# Designing a minibinder against 5-hydroxyisourate hydrolase-like isoform X2

The target was 5-hydroxyisourate hydrolase-like isoform X2 from Acipenseroidei.

Target sequence: MTLETMTQVHRSPLTTHVLNTARGAPAANLALSLYRLEGPPNLQEWRPLTCGVTNSDGRCPDLVSPETFTAGMYKMRFETGDYWNKLGETSFYPYVEIAFNIIDPSQKYHIPLLLSQFSYSTYRGS

Starting binder sequence: QELDINLADAGREARRAIDEITRLVAAADEPLEFILRFRDARGRVKMVVFHVAAPHPGGAPAIEREAERAFPTLLRIVRAQ

Predicted structure:
Amino acid sequence: MTLETMTQVHRSPLTTHVLNTARGAPAANLALSLYRLEGPPNLQEWRPLTCGVTNSDGRCPDLVSPETFTAGMYKMRFETGDYWNKLGETSFYPYVEIAFNIIDPSQKYHIPLLLSQFSYSTYRGS
Amino acid sequence: QELDINLADAGREARRAIDEITRLVAAADEPLEFILRFRDARGRVKMVVFHVAAPHPGGAPAIEREAERAFPTLLRIVRAQ
Repeated sequence: MTLETMTQVHRSPLTTHVLNTARGAPAANLALSLYRLEGPPNLQEWRPLTCGVTNSDGRCPDLVSPETFTAGMYKMRFETGDYWNKLGETSFYPYVEIAFNIIDPSQKYHIPLLLSQFSYSTYRGS
Repeated sequence: QELDINLADAGREARRAIDEITRLVAAADEPLEFILRFRDARGRVKMVVFHVAAPHPGGAPAIEREAERAFPTLLRIVRAQ
């Protein structure tokens, strides 16, 4: 019996990058969760798919695998209030949610978040 | 609120947008959402949504500072797309 070790680049088709514009640095150690909207039209619920914490570069690798990434409505919830609280500061936004539609799951998507204590922004697309 | 930003004159256009955001947010009684439409020379538009709390506790100077800190990164993102 031969065991084959396969080295593959396991990049999530969905990525994020969180930047703290007030401090000019990546937002490290920020908790986030990814959800997909599921259920019948009159009882739709957000199904949690993954949770993670941003690394020192403000990124959270491996949010979703290609096998589980299907067309549908998704949202990413960023625990920005907890992030600022750990830094000894207060944020107007207790959390931030970014909802988006995926029509073609074979493509790659990047959902950045730029944040300060009283503002946030994200790329909407073309 | 929608603001158009021509990338051919990005510095002046960004300054104008920052001033407009500052004025509008300073007068606002509730949080505002700005759709920032960055237009390149070929006519392509890249959109960023910028949310800002209002009334802002730091007033106009703080609003301006936050926008000034965000715009260089926003420009970098839209140009990389």

All structures and binding effects described here were computed, and none was measured.

## The binder's C-terminal end and third strand

Consider first p.Gln81Pro. It was predicted to hurt binding severely relative to the starting design, which remained the current lead. The binder's terminal Gln81 had rested against target Tyr123, whereas proline found no lasting contact. Binder Val48 also left that tyrosine, and binder Met47 and His51 lost hydrogen bonds, suggesting a disturbance that spread along the third strand.

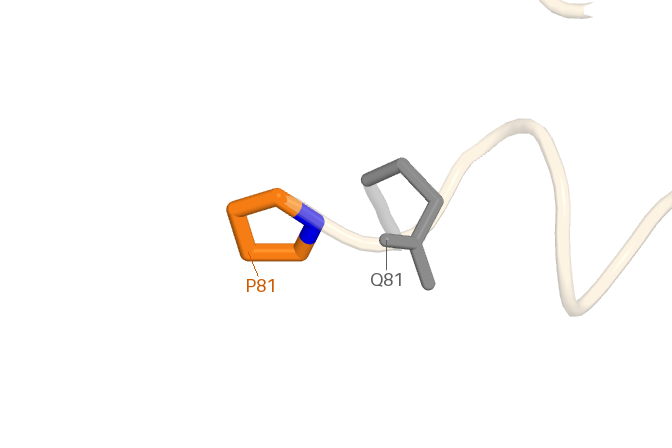
The p.Gln81Pro site, with the old binder laid onto the new pose, the old side chain gray and the new one orange; target residues, blue in other close-ups, are too distant to be drawn. Dashes in these pictures mark polar contacts in a single prediction; the text follows the consensus of the predictions, so the two can differ.

According to the prediction, the p.Ala53Ser + p.Ile77Thr variant bound far worse than the current lead. It could not be placed reliably on the target. Binder Ala53 had lain against target Phe92 and Phe118, and binder Ile77 against target Leu114. Both replacements brought hydroxyl groups to hydrophobic contacts, so either could have been responsible.

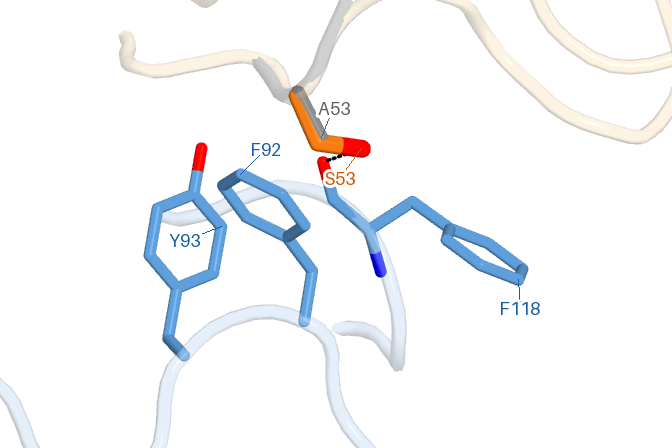
The p.Ala53Ser replacement with target Phe92, Tyr93 and Phe118.

## The second helix, the strand and its flanking loops

The p.Arg76Ile replacement compromised predicted affinity. Arg76, on the binder's second helix, had only grazed target Leu19, and isoleucine made no persistent contact. The hydrogen bond from the backbone of binder Val52 to target Tyr93 also disappeared, although the local contacts did not explain why.

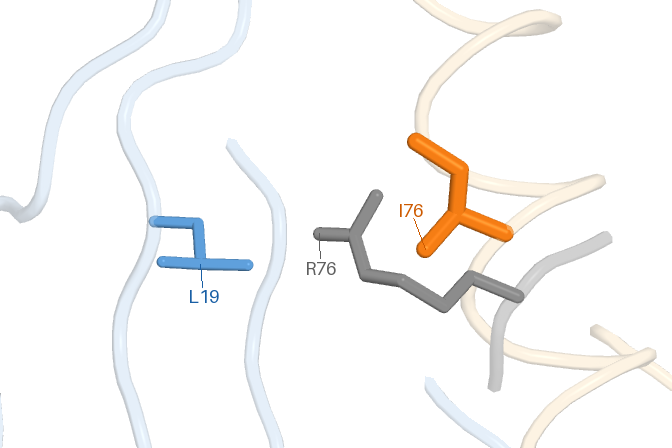
The p.Arg76Ile replacement with target Leu19.

Next came p.Phe50Tyr + p.Arg69Tyr. The pair was predicted to hurt binding badly, and it yielded no trustworthy bound structure. Binder Phe50 had lain over target Ser119 and Ser121, while binder Arg69 had donated a hydrogen bond to the backbone of target Ala22. A rigid tyrosine may have been unable to mimic the flexible arginine, but the added hydroxyl at position 50 could also have interfered.

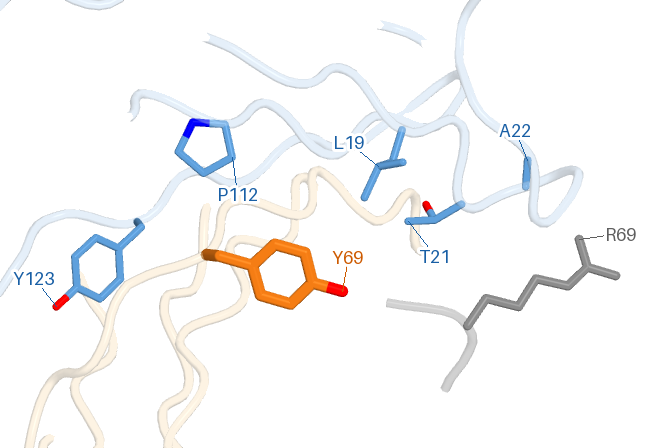
The p.Arg69Tyr replacement, laid onto the earlier design's pose, with target Leu19, Thr21, Ala22, Pro112 and Tyr123.

In the prediction, the p.Lys46Ala + p.Arg69Glu variant bound much more weakly than the current lead. Binder Ala46 gave up the lysine's contacts with target Tyr123 and Ser126, and binder Glu69 lacked the arginine's bond to target Ala22. Glutamate cannot donate a hydrogen bond to a backbone carbonyl, which offered one explanation, though the two replacements were not separated.

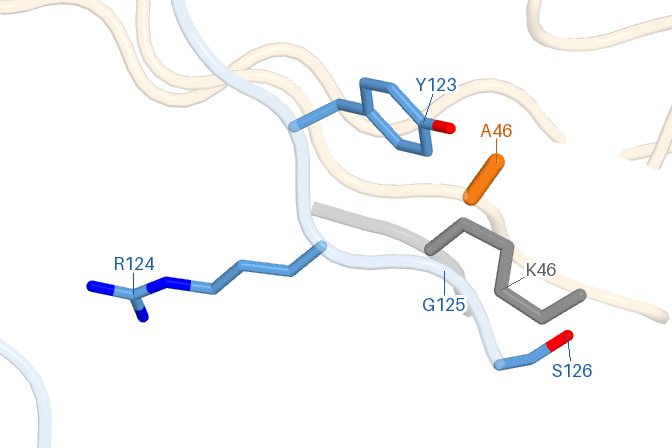
The p.Lys46Ala replacement with target Tyr123, Arg124, Gly125 and Ser126.

The p.Ala70Ile + p.Gln81Leu replacements left predicted affinity about the same and were not kept. Binder Ile70, like the alanine before it, only skimmed the target. Binder Leu81 preserved the contact with target Tyr123 that proline had lost, suggesting that this ring could accept a nonpolar partner of sufficient reach.

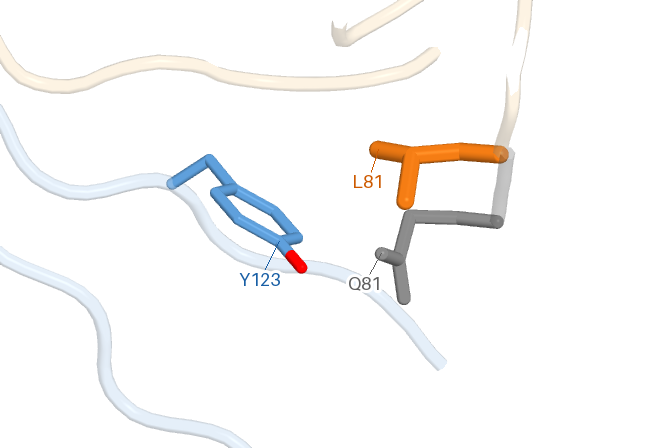
The p.Gln81Leu replacement with target Tyr123.

Take next p.His56Arg, in the loop after the binder's third strand. It was predicted to hurt binding greatly. Arginine still lay against target Phe118, as histidine had, but binder Val52 lost its contacts with target Tyr93 and Ser119. The longer, charged side chain may have unsettled the neighbouring strand, outweighing new contacts made by binder Glu66 and Arg69.

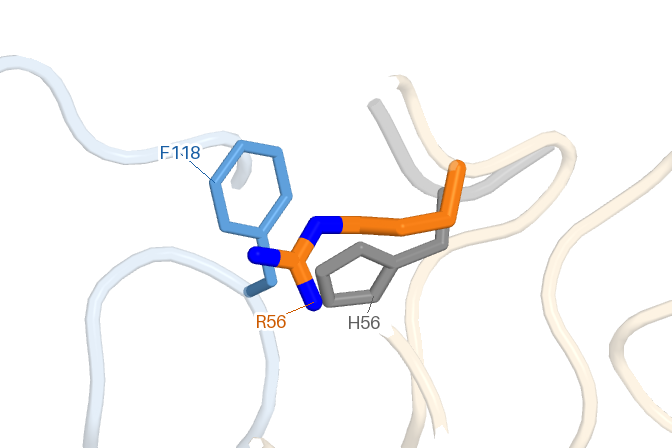
The p.His56Arg replacement with target Phe118.

As modelled, the p.Ala53Leu variant bound far worse than the current lead. No dependable bound arrangement emerged. Binder Ala53 had fitted against target Phe92 and Phe118 while its backbone bonded to target Tyr93 and Phe118. Such a close approach probably left too little room for leucine, despite its suitably hydrophobic character.

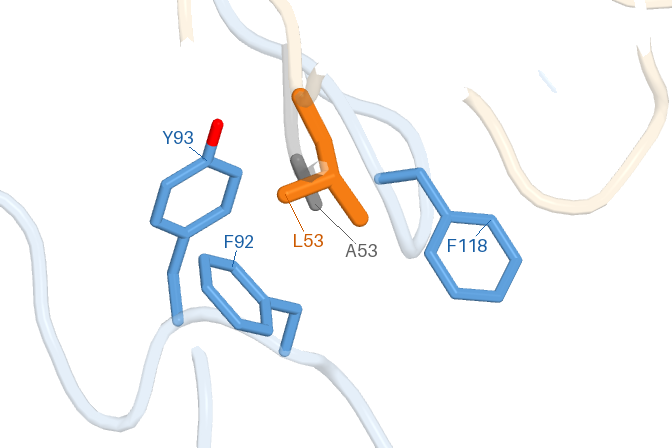
The p.Ala53Leu replacement with target Phe92, Tyr93 and Phe118.

## The target surface around Leu114, Phe118 and Ser121

The p.Ala70Leu replacement boosted predicted affinity, and this variant became the current lead. Binder Leu70 lightly touched target Thr21 and Leu114, as alanine had, and also reached target Ser121. Leucine favors helices and may have filled spare space between the proteins. The contacts explained the gain only weakly, since some were lost, including that of binder Phe50 with target Ser121.

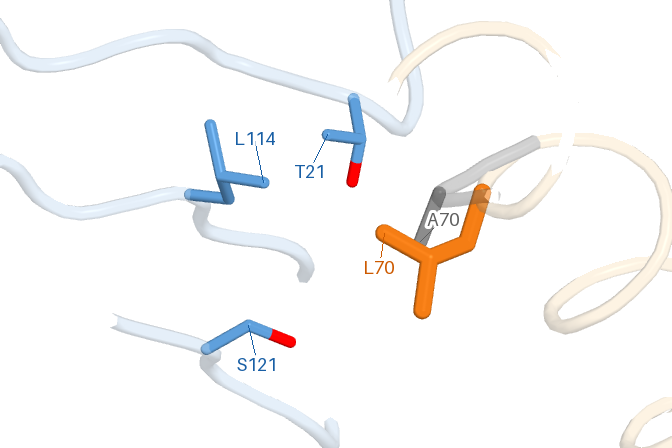
The p.Ala70Leu replacement with target Thr21, Leu114 and Ser121.

Consider now p.Phe50His. It was predicted to help binding and joined Leu70 in the current lead. Where phenylalanine had simply rested on target Ser119, histidine formed a hydrogen bond with target Ser121, and binder Thr73 and Leu74 settled against target Leu114. A smaller, polar ring seemed to suit this serine-lined surface, even though binder Val52 and Glu66 lost hydrogen bonds.

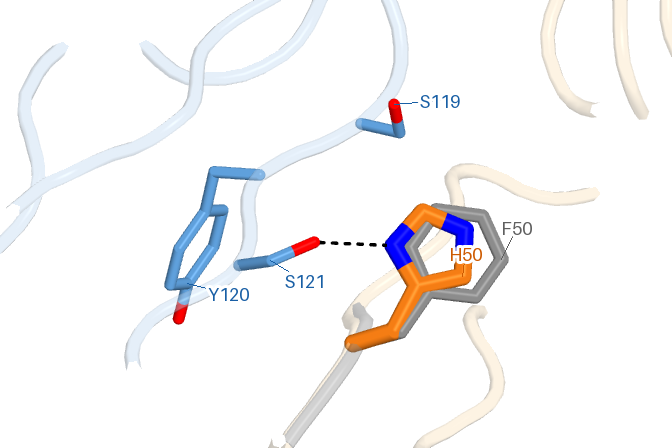
The p.Phe50His replacement with target Ser119, Tyr120 and Ser121.

According to the prediction, the p.Ala53Asp variant bound far worse than the current lead. Aspartate retained the alanine's packing and backbone bonds, and only the contact of binder Val48 with target Tyr123 disappeared. The likely cost was chemical, because a carboxylate held against target Phe92 and Phe118 would shed water without gaining a compensating positive partner.

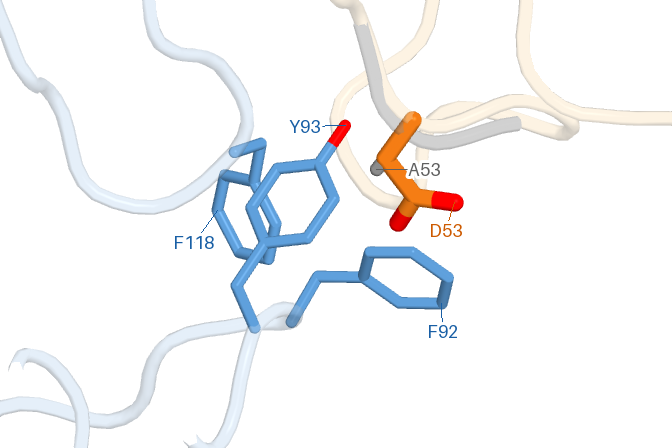
The p.Ala53Asp replacement with target Phe92, Tyr93 and Phe118.

The p.His50Met + p.Leu70Val replacements sharply reduced predicted affinity. Methionine did not reproduce the histidine's hydrogen bond to target Ser121. Binder Leu70 had by now come to rest against target Leu114, and the shorter valine lost that contact. Both recently improved positions changed at once, so neither could be blamed alone.

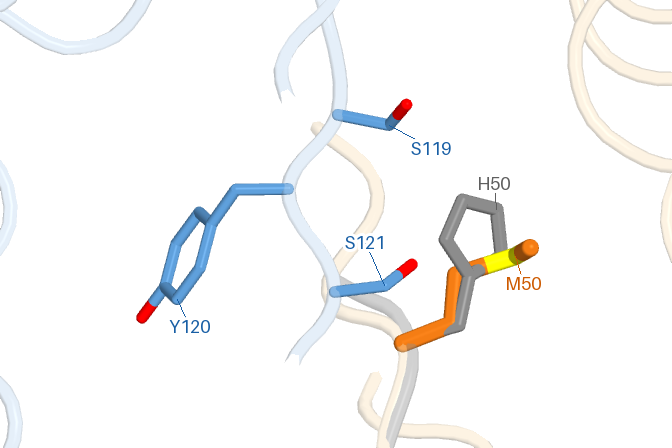
The p.His50Met replacement with target Ser119, Tyr120 and Ser121.

## Backbone pairing along the target's C-terminal strand

The next variant carried p.Val48Thr + p.Glu66Arg. It made little difference to predicted binding and was set aside. Binder Thr48 only brushed target Tyr123, on which valine had rested. Binder Arg66 lost the glutamate's hydrogen bond to target Ser116 but bonded to the backbone of target Phe118. Meanwhile, target Tyr120 lost its backbone pairing with binder His51, and target Thr122 switched partners from binder Val49 to His50. The strand apparently could slide, with gains offsetting losses.

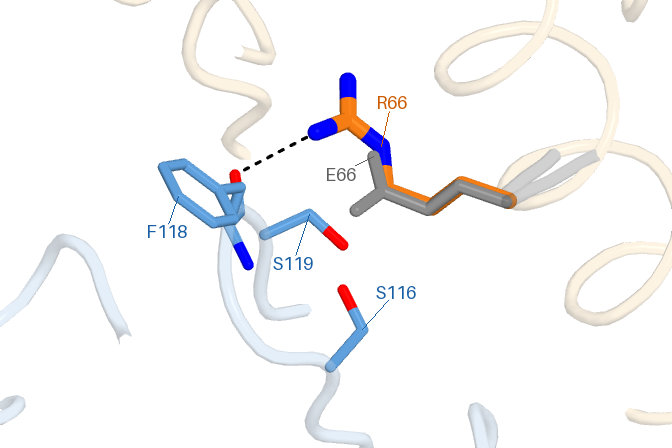
The p.Glu66Arg replacement with target Ser116, Phe118 and Ser119.

The p.Leu24Ala + p.Lys46Pro variant was computed to bind better than the current lead, and both replacements were carried forward. Position 24, on the binder's first helix, had no lasting target contact before or after. Binder Lys46 had also lacked one at this stage, but Pro46 formed a backbone hydrogen bond with target Ser126, necessarily through its carbonyl, since proline has no amide hydrogen.

The register of the strands, meaning which residues lay opposite one another, had moved by one. Binder Val48, His50, Val52 and Ala54 now paired with target Arg124, Thr122, Tyr120 and Phe118, respectively, and binder His50 gave up its bond to target Ser121. Proline's restricted backbone may have favored this alignment, although a contribution from position 24 could not be excluded.

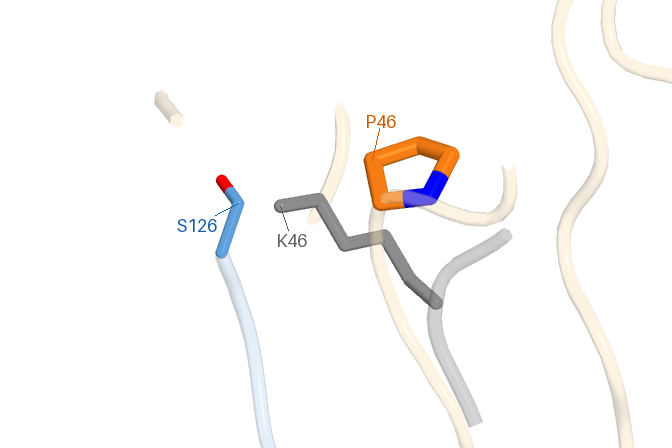
The p.Lys46Pro replacement with target Ser126.

## Side chains in and beside the paired strand

The p.Ala54Ser replacement left predicted affinity essentially intact and was not adopted. Serine kept the alanine's contact with target Phe92 and its pairing with target Phe118, and added a hydrogen bond to the latter's backbone. However, both it and binder Pro31 no longer lay against target Tyr93, so the polar gain may have been cancelled by lost packing.

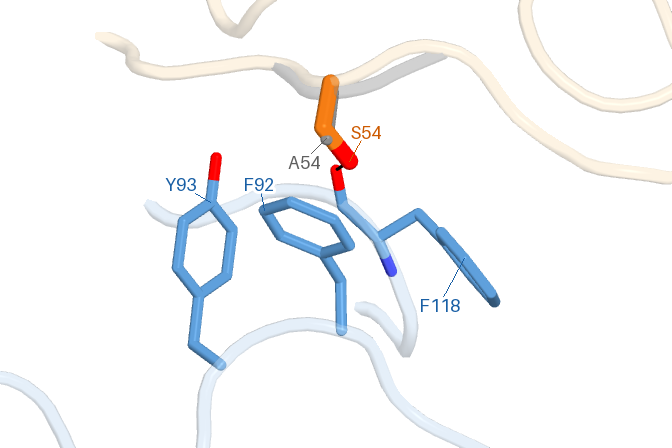
The p.Ala54Ser replacement with target Phe92, Tyr93 and Phe118.

Then came p.Val49Leu + p.Gln81Tyr. The pair scarcely changed predicted binding, and the current lead stood. Binder Leu49 kept the valine's contact with target Tyr123 and added target Ser121, while binder Tyr81 turned glancing contacts with target Tyr123 and Gly125 into firmer ones. Binder Thr73 and Leu74, however, came away from target Leu114, suggesting that the added bulk merely redistributed the packing.

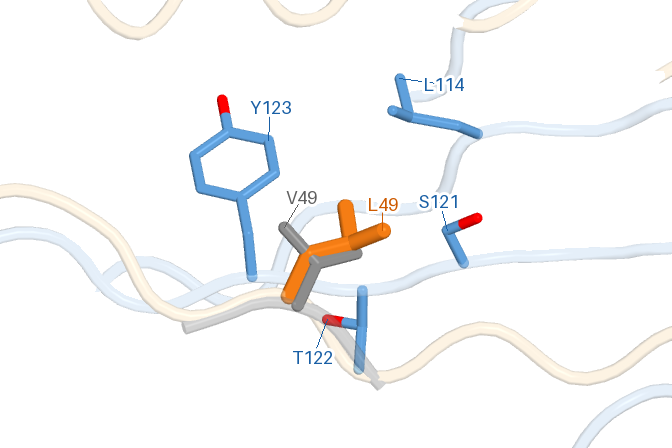
The p.Val49Leu replacement with target Leu114, Ser121, Thr122 and Tyr123.

According to the prediction, the p.Val52His variant bound about as well as the current lead, which was retained. Histidine preserved the valine's packing and backbone pairing with target Tyr120 and gained a further hydrogen bond to it, but lost contact with target Tyr93. Again, a new polar interaction seemed only to repay the loss of an aromatic contact.

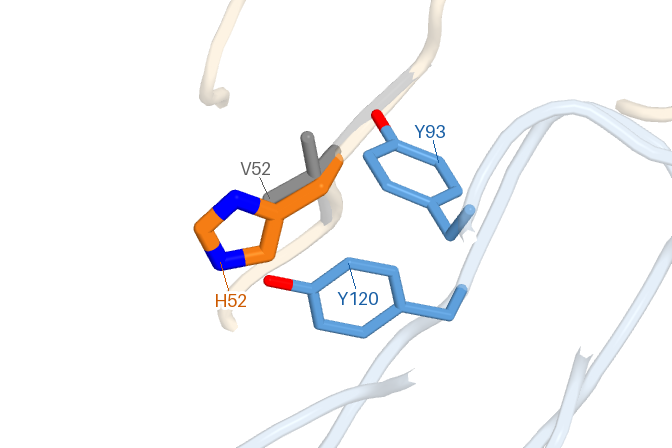
The p.Val52His replacement with target Tyr93 and Tyr120.

The p.His50Thr + p.Pro55Met replacements had no clear effect on predicted affinity and were not kept. Binder Thr50 maintained the backbone bond to target Thr122, and binder Met55, like proline, only grazed target Phe118. In the shifted register, position 50 engaged the target through its backbone, which probably explained why threonine, a good strand former, could stand in for histidine.

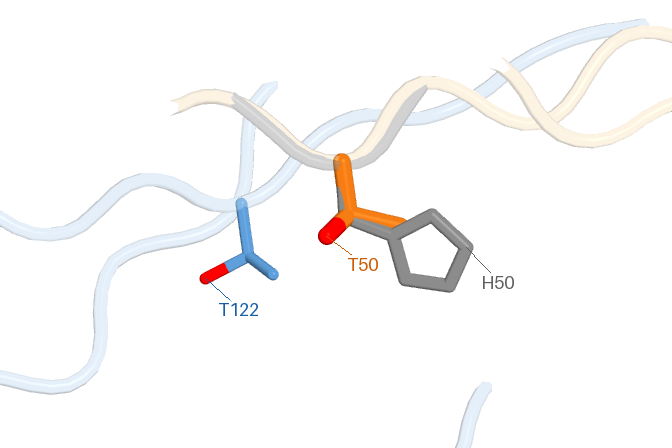
The p.His50Thr replacement with target Thr122.

Consider p.Ala53Leu again, now in the shifted strand. It was predicted to hurt binding and was rejected. Leucine pressed against target Phe118 and Ser119, which alanine had hardly reached. Yet binder His51 lost its hydrogen bond to the backbone of target Tyr120, and binder Glu66 lost those to the backbone of target Gln117 and Ser119 while gaining one to target Ser116. The extra bulk probably displaced these polar groups.

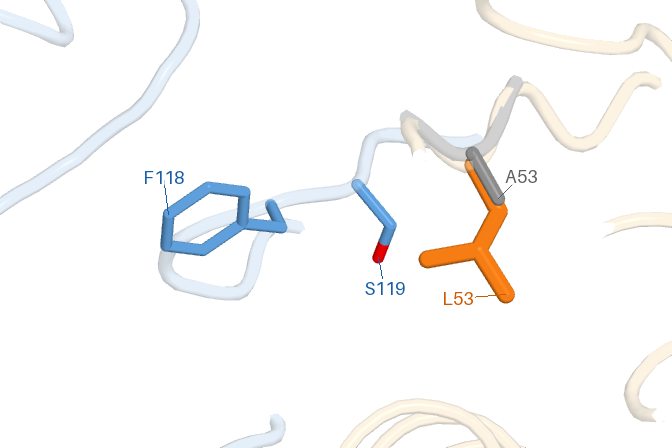
The p.Ala53Leu replacement with target Phe118 and Ser119.

## The interface as a whole

The best design carried p.Leu24Ala + p.Lys46Pro + p.Phe50His + p.Ala70Leu. It was predicted to bind far better than the starting design, and its interface was modelled with confidence.

Final binder sequence: QELDINLADAGREARRAIDEITRAVAAADEPLEFILRFRDARGRVPMVVHHVAAPHPGGAPAIEREAERLFPTLLRIVRAQ

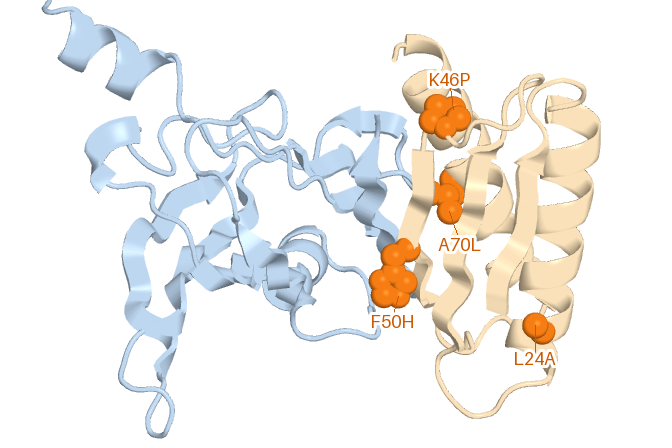
The final complex, with the target pale blue, the binder pale orange and the side chains that differ from the start as orange spheres.

The predictions favored a binder that paired its backbone with the target's C-terminal strand and adjoining residues, from Phe118 to Ser126, through binder positions 46, 48, 50, 52 and 54. Proline suited position 46, though it was tested only alongside Ala24. Histidine surpassed phenylalanine at position 50 in the original register, and threonine appeared acceptable after the shift.

Around this pairing, the predictions favored mostly nonpolar cover for the target's hydrophobic side chains. Binder Pro31 and Ala54 met target Phe92 and Tyr93, binder His56 and Pro57 met target Phe118, and binder Met47 and Val49 met target Tyr123. On the binder's second helix, Leu70, Thr73, Leu74 and Ile77 gathered around target Leu114, with leucine the best residue tried at position 70. Binder His51, Glu66 and Arg69 supplied polar side chains that bonded to the target's backbone.

The predictions argued for keeping binder position 53 small and nonpolar, since aspartate was harmful and leucine failed in both registers. They also disfavored arginine at 56, isoleucine at 76 and proline at 81, and, less conclusively, any loss of binder Arg69, which was replaced only in pairs. Added bulk or extra hydrogen bonds brought no predicted advantage in the shifted register when they came at the expense of packing against target Tyr93 or Leu114.